An arginine projecting from a helix stood out in the binding site, where it met both acidic and hydrophobic side chains of the starting minibinder. It belonged to an arginine-rich face of the target, a methylated-DNA-[protein]-cysteine S-methyltransferase DNA binding domain-containing protein from Kocuria. All structures and binding effects described here came from computation rather than experiment.

Target sequence: MTGSAPAPHRLAQRVAEVVAAIPPGRVLSYKDVAELAECRSPRVIGTLMARNPTGAQLPWWRVVTVQGTLADHLQAEARERYREEGTPLLEDDRHLVRVDMVRALWIPEAPGA

Starting binder, 71 residues: SLRERMYGFKDYLVENYSAEFLLENFNEMIGWMLDELGLDLSEFSDEDMEALVDIVDDFGDFVEEEYRRSQ

In silico complex, binder last:
């Protein structure tokens, strides 16, 4: 019997596909990712992103809370990524990077849909 | 069962840590549960994944409510 690496669960693969599709300069919330990945739990999206069972290099900074925020330990790297990608931000309150969700939210619709 | 093991660990966490700590470290606590129970997400069946979804939501709802009450 030939050995092969275990495949990640289908949900983890769907989450990775959704996140990988987010364009630079745009974001989704955990709730949006959950809806697109057909998962009823935005919190599990956070677990799957933290554990990253697919091992893919995902644009994790493009997934934020509905308020446009990230965990504290991610702030410095995320701010650099947002600067590089032109992601719209709201004023910084010294402690948090906050994405301007009104301007940055990605709406994944094909033309003519 | 795997579900019973995960809920047992969740019960341990809520009995031994403050809601504020659990909320601030939520994903780390889920990660600790997975590590301590020896669980590999790549080996989860659909039933295992549904159990994870249920417990993550139940744990999160409980911790957020307890935190709110403590403030």
């Amino acid at each position: 019997m030939t050995g092969s690496a275990p495949a990640p669960h289908r949900l983890a693969q769907r989450v990775a596909e959704v996140v990988a599709a987010i364009p630079p300069g745009r974001v989704l919330s955990y709730k949006d990712v959950a809806e697109l990945a057909e998962c009823r739990s935005p919190r599990v999206i956070g677990t799957l992103m933290a554990r990253n069972p697919t091992g893919a290099q995902l644009p994790w900074w493009r997934v934020v809370t509905v308020q446009g925020t990230l965990a504290d330990h991610l702030q410095a790297e995320a701010r650099e990524r947002y600067r590089e990608e032109g992601t719209p931000l709201l004023e910084d309150d010294r402690h948090l990077v906050r994405v301007d969700m009104v301007r940055a939210l990605w709406i994944p619709e094909a033309p003519g849909a | 069962s795997l579900r019973e093991r995960m809920y047992g660990f969740k019960d341990y966490l809520v009995e031994n840590y403050s809601a504020e700590f659990l909320l601030e470290n939520f994903n780390e606590m889920i990660g600790w549960m997975l590590d301590e129970l020896g669980l590999d997400l790549s080996e989860f069946s659909d039933e295992d994944m549904e159990a994870l979804v249920d417990i993550v939501d139940d744990f999160g709802d409980f911790v957020e409510e307890e935190y709110r009450r403590s403030q």

That arginine, target R43, faced binder helices 2 and 3. Each mutant was compared with the parent, meaning the best design up to that point, and a replacement was carried forward only where stated.

Had D35S been introduced, binding would probably have been unaffected, the prediction indicated. In helix 2, binder D35 formed a salt bridge with target R51, whereas serine made no steady contact. Hydrogen bonds appeared elsewhere, from binder N27 to target T47 and, through the backbone, between binder D57 and target R43. The bridge was therefore either dispensable or compensated.

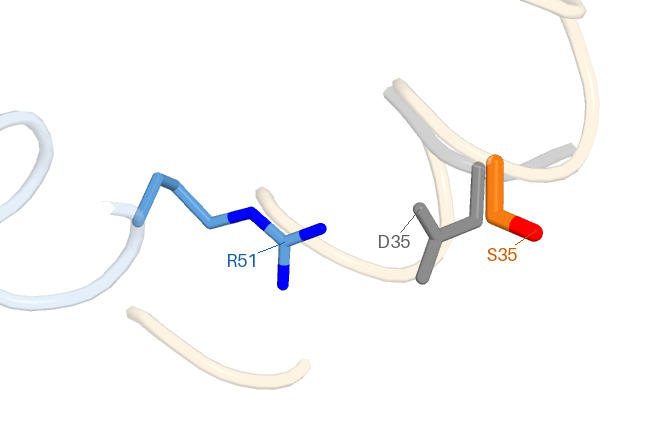
D35S beside target R51, with the old side chain in gray, the new one in orange and the target residue in blue. Each close-up shows one of several predicted models, with close polar atoms joined by dashes; only those that persist from model to model count as bonds in the text.

In the calculations, E64Y appeared to be neutral for binding. The helix 3 glutamate had paired with target R43, and tyrosine found no lasting partner. Binder D57 and D61 also bridged to that arginine, which may have made this charge redundant.

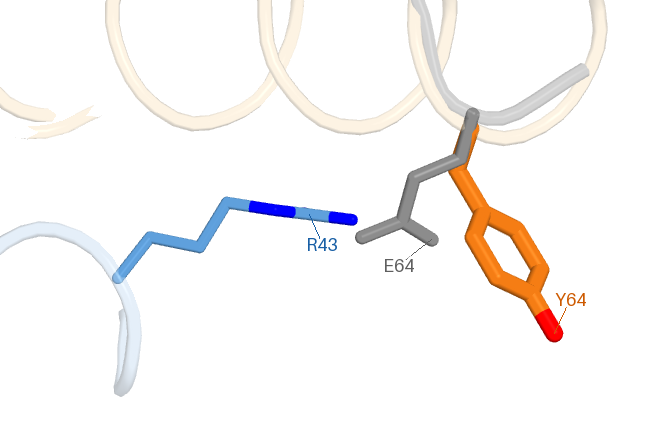
E64Y shown with target R43.

According to the prediction, the L34E mutant bound far worse than the parent. The helix 2 leucine had rested against target R51. Glutamate formed a salt bridge with the same arginine, but the backbone hydrogen bond from binder G31 to R51 disappeared. Arginine has a nonpolar stem as well as a charged tip, and covering that stem was plausibly worth more than an ion pair that was costly to strip of water.

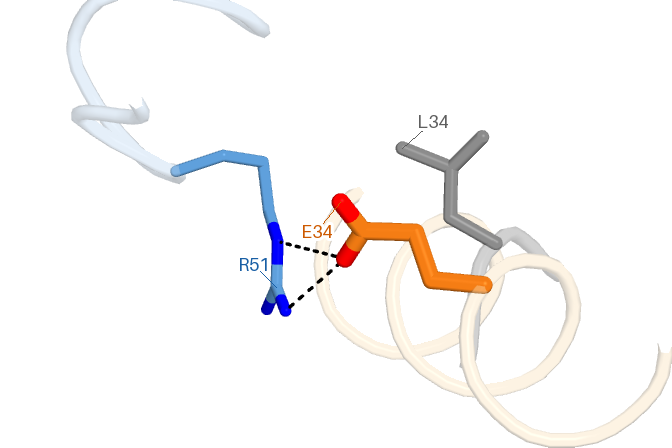
L34E shown with target R51.

With M49L in place, modelled binding was essentially unchanged. Leucine lay against target H9 and L11 just as the helix 3 methionine had, suggesting that either hydrophobic side chain would serve. Elsewhere, binder N27 met target G46, binder E28 hydrogen-bonded to target H73 and binder D57 gained a backbone hydrogen bond with target R43, while binder L41 left target P53.

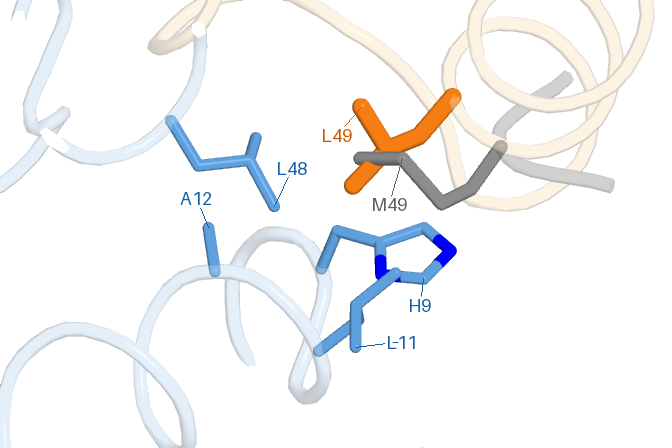
M49L among target H9, L11, A12 and L48.

G60W appeared to compromise binding in the computation. The helix 3 glycine had only grazed target R43. Tryptophan pressed against that arginine, which lost its salt bridges to binder D61 and E64. The bulky ring probably intruded on space that the arginine needed to reach its acidic partners.

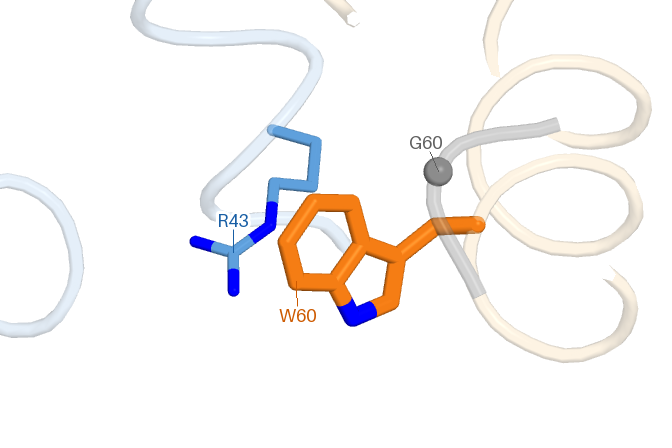
G60W shown with target R43.

The V53I mutant was predicted to bind better than the parent. Like valine, isoleucine at this helix 3 position sat against target R40 and V44, and its additional carbon may have filled the space more snugly. A hydrogen bond from binder E28 to target H73 also formed, although the same bond had accompanied M49L without benefit. This mutant became the parent.

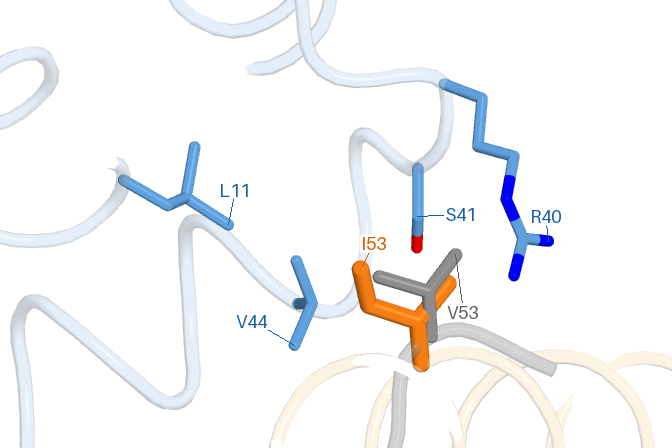
V53I among target L11, R40, S41 and V44.

If S42A were added, binding was expected to stay much the same. This serine, in the binder loop between helices 2 and 3, had leaned on target P53. Alanine only brushed that proline and target A7, P8 and H9, so the original contact seemed to contribute little.

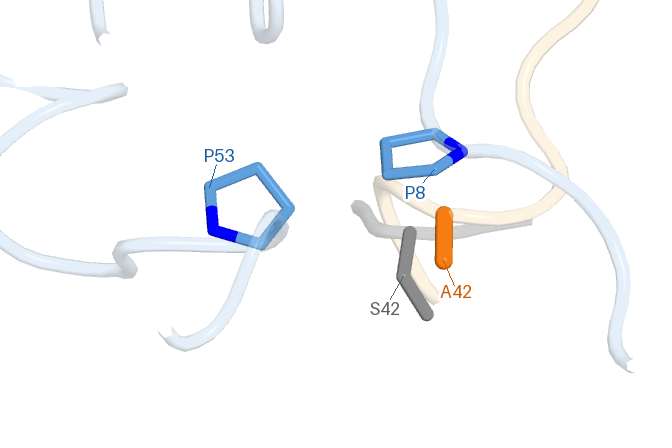
S42A near target P8 and P53.

As computed, D40N appeared to have no real effect on binding. Neither aspartate nor asparagine at this binder loop position engaged the target steadily. Even opposite a basic surface, a negative charge without a partner was apparently expendable.

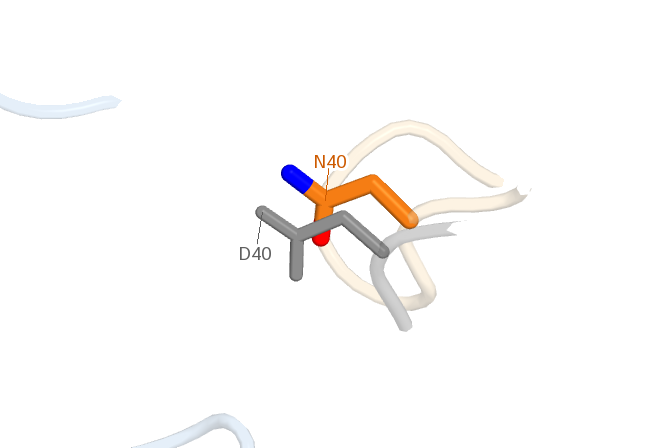
D40N, with no target residue close enough to be drawn.

By prediction, the F44Q mutant bound less well than the parent. The loop phenylalanine had lightly touched target H9, and glutamine came only marginally into contact with target R10. Binder L41 gained target L48, but binder L52 parted from target V44 and binder E28 lost its bond to target H73. A hydrophobic residue here may have helped to seat the loop and the adjoining helix.

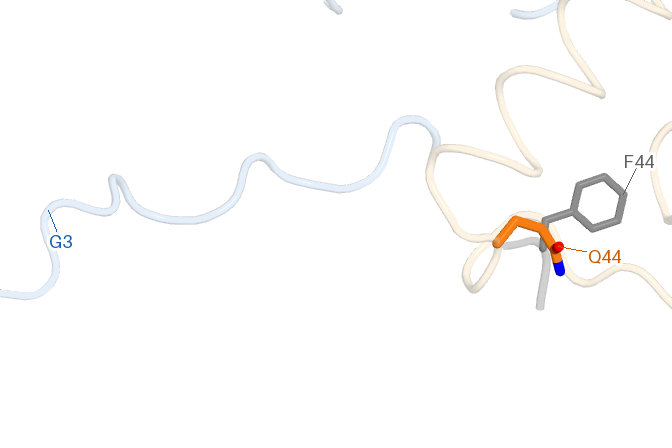
F44Q shown with target G3.

Were I53Y made, the model suggested, binding would be severely compromised. Tyrosine retained the isoleucine's contacts with target R40 and V44 and extended to target L11, C39 and S41. The wider reach did not itself explain the loss, but a site suited to valine or isoleucine was probably crowded by a large ring with a polar tip.

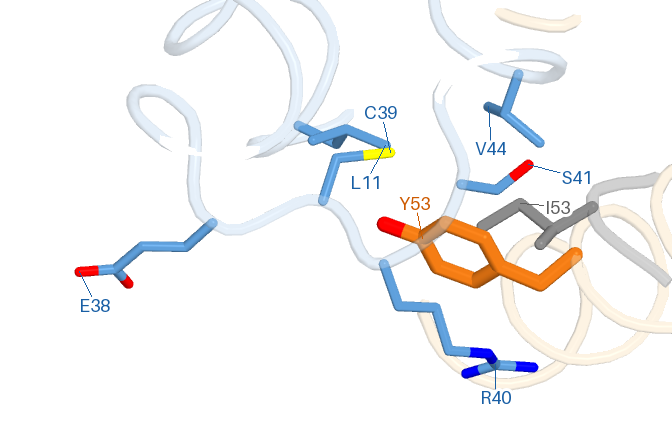
I53Y among target L11, E38, C39, R40, S41 and V44.

N27R appeared neutral for predicted binding. In helix 2, the parent's asparagine hydrogen-bonded to target T47. Arginine instead bonded to target Y30 and lay against both that residue and target G46, in what seemed an even exchange.

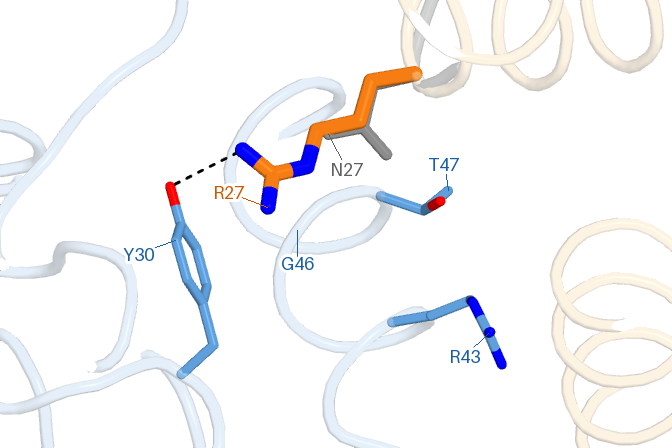
N27R among target Y30, R43, G46 and T47.

According to the calculation, the G60S mutant bound more weakly than the parent. Where glycine had scarcely reached target R43, serine both contacted and hydrogen-bonded to it. However, binder I30 separated from target T47, and the bond between binder E28 and target H73 was lost. Since serine and tryptophan were both unfavorable, the close approach to the arginine seemed to leave little room for a side chain.

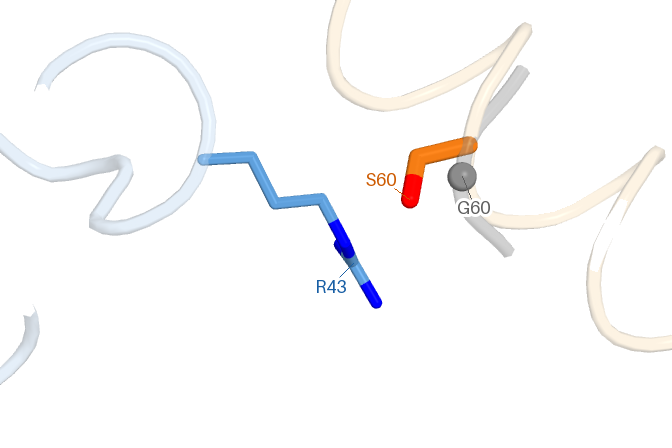
G60S shown with target R43.

Had E43N been made, predicted binding would have stayed about level. The binder's loop glutamate skimmed target S4, and asparagine was similarly tenuous against target P6. Such glancing encounters with the target's N-terminal segment presumably counted for little.

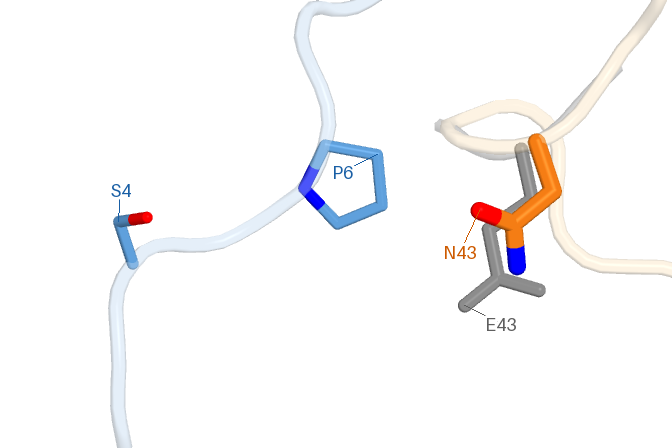
Binder E43N near target S4 and P6.

In the model, L34Y appeared to weaken binding. Tyrosine preserved the leucine's contact with target R51 and added one with target T47, so the contacts alone did not account for the decline. Taken with L34E, the result suggested that this position suited the size and aliphatic character of leucine.

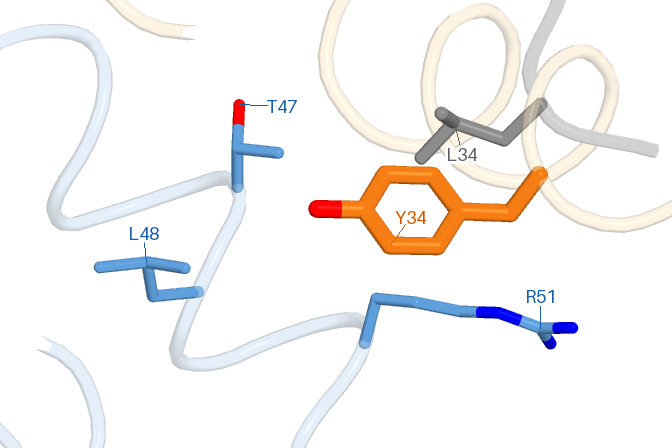
L34Y among target T47, L48 and R51.

The D57W mutant was computed to bind far worse than the parent. The helix 3 aspartate had hydrogen-bonded to target S41 and formed a salt bridge with target R43. With tryptophan, the binder could not be placed reliably, so no new contacts could be assigned. Loss of the compact carboxylate, the added bulk or both could have been responsible.

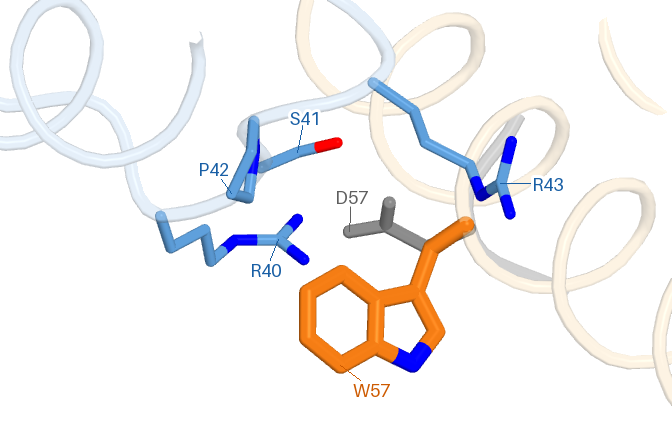
D57W shown with target R40, S41, P42 and R43.

If F44I were introduced, binding was expected to remain comparable. Isoleucine settled against target H9, which phenylalanine had only brushed, while binder E28 lost its bond to target H73. The contrast with glutamine supported a need for hydrophobicity, though not aromaticity, at this loop position. It also suggested that losing the H73 bond was insufficient to explain F44Q.

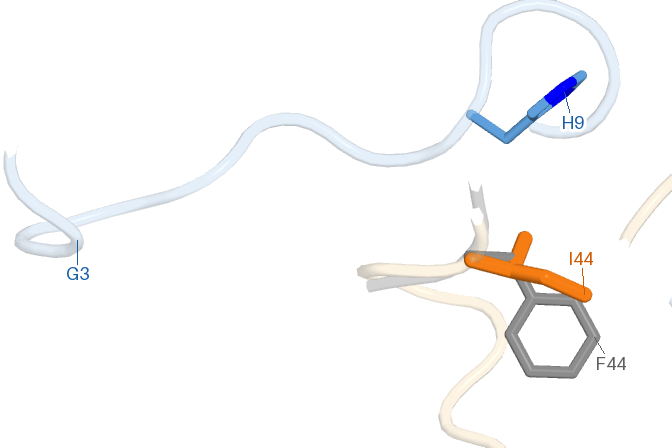
F44I near target G3 and H9.

N27T appeared to strengthen binding in the prediction, and it was retained. The asparagine's hydrogen bond to target T47 gave way to threonine packing against target G46. Binder M49 also reached target L48, although binder L41 left target P53 and binder E24 came near the like-charged target D72. A short, branched side chain may have fitted the backbone exposed at the glycine better than the long arginine, which had contacted it without gain.

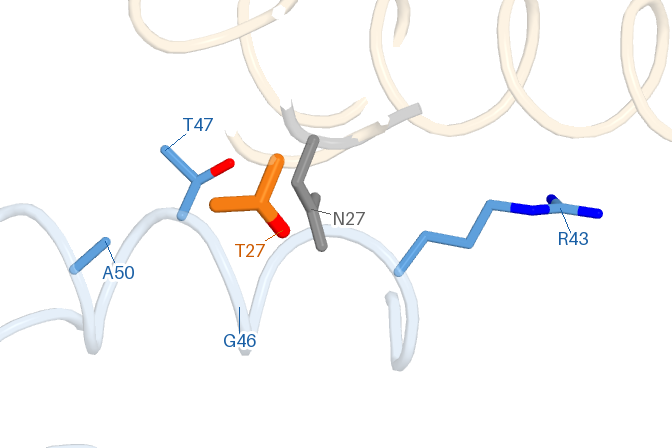
N27T among target R43, G46, T47 and A50.

The best design overall was thus N27T/V53I, which had a confidently modelled interface and was predicted to bind far better than the starting binder.

Final sequence: SLRERMYGFKDYLVENYSAEFLLENFTEMIGWMLDELGLDLSEFSDEDMEALIDIVDDFGDFVEEEYRRSQ

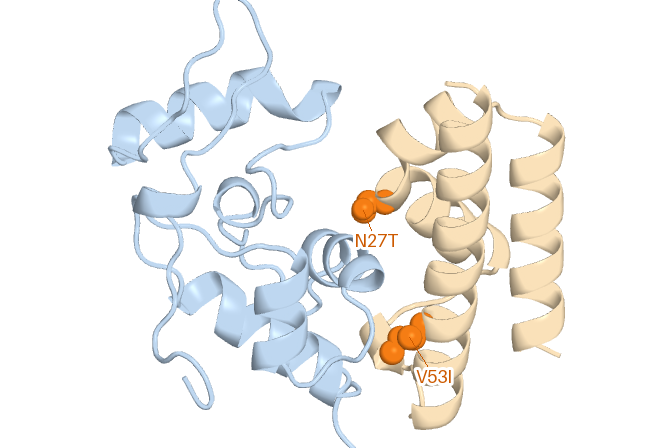
The whole final complex, with the target in pale blue, the binder in pale orange and the N27T/V53I side chains as orange spheres.

Taken together, the predictions favored a binder that met the target's arginines with well-placed acids and closely fitted hydrophobic residues. On binder helix 3, they favored aspartate at 57 against target S41 and R43, isoleucine at 53 against target R40 and V44, and glycine at 60 to leave room for target R43. Methionine or leucine served at 49. Binder D46 paired with target R10, binder E50 and D54 with target R40, and binder D61 with target R43, although none of these acids was itself replaced. On binder helix 2, the preferences were threonine at 27 against target G46 and leucine at 34 against target R51, while the loop was best served by a hydrophobic residue at 44.

The predictions disfavored large aromatic residues at binder positions 34, 53, 57 and 60, glutamate at 34, glutamine at 44 and even serine at 60, whereas positions 35, 40, 42, 43 and 64 tolerated the replacements tried. Against this target, modest refinements of shape did more for predicted binding than added bulk or a new salt bridge.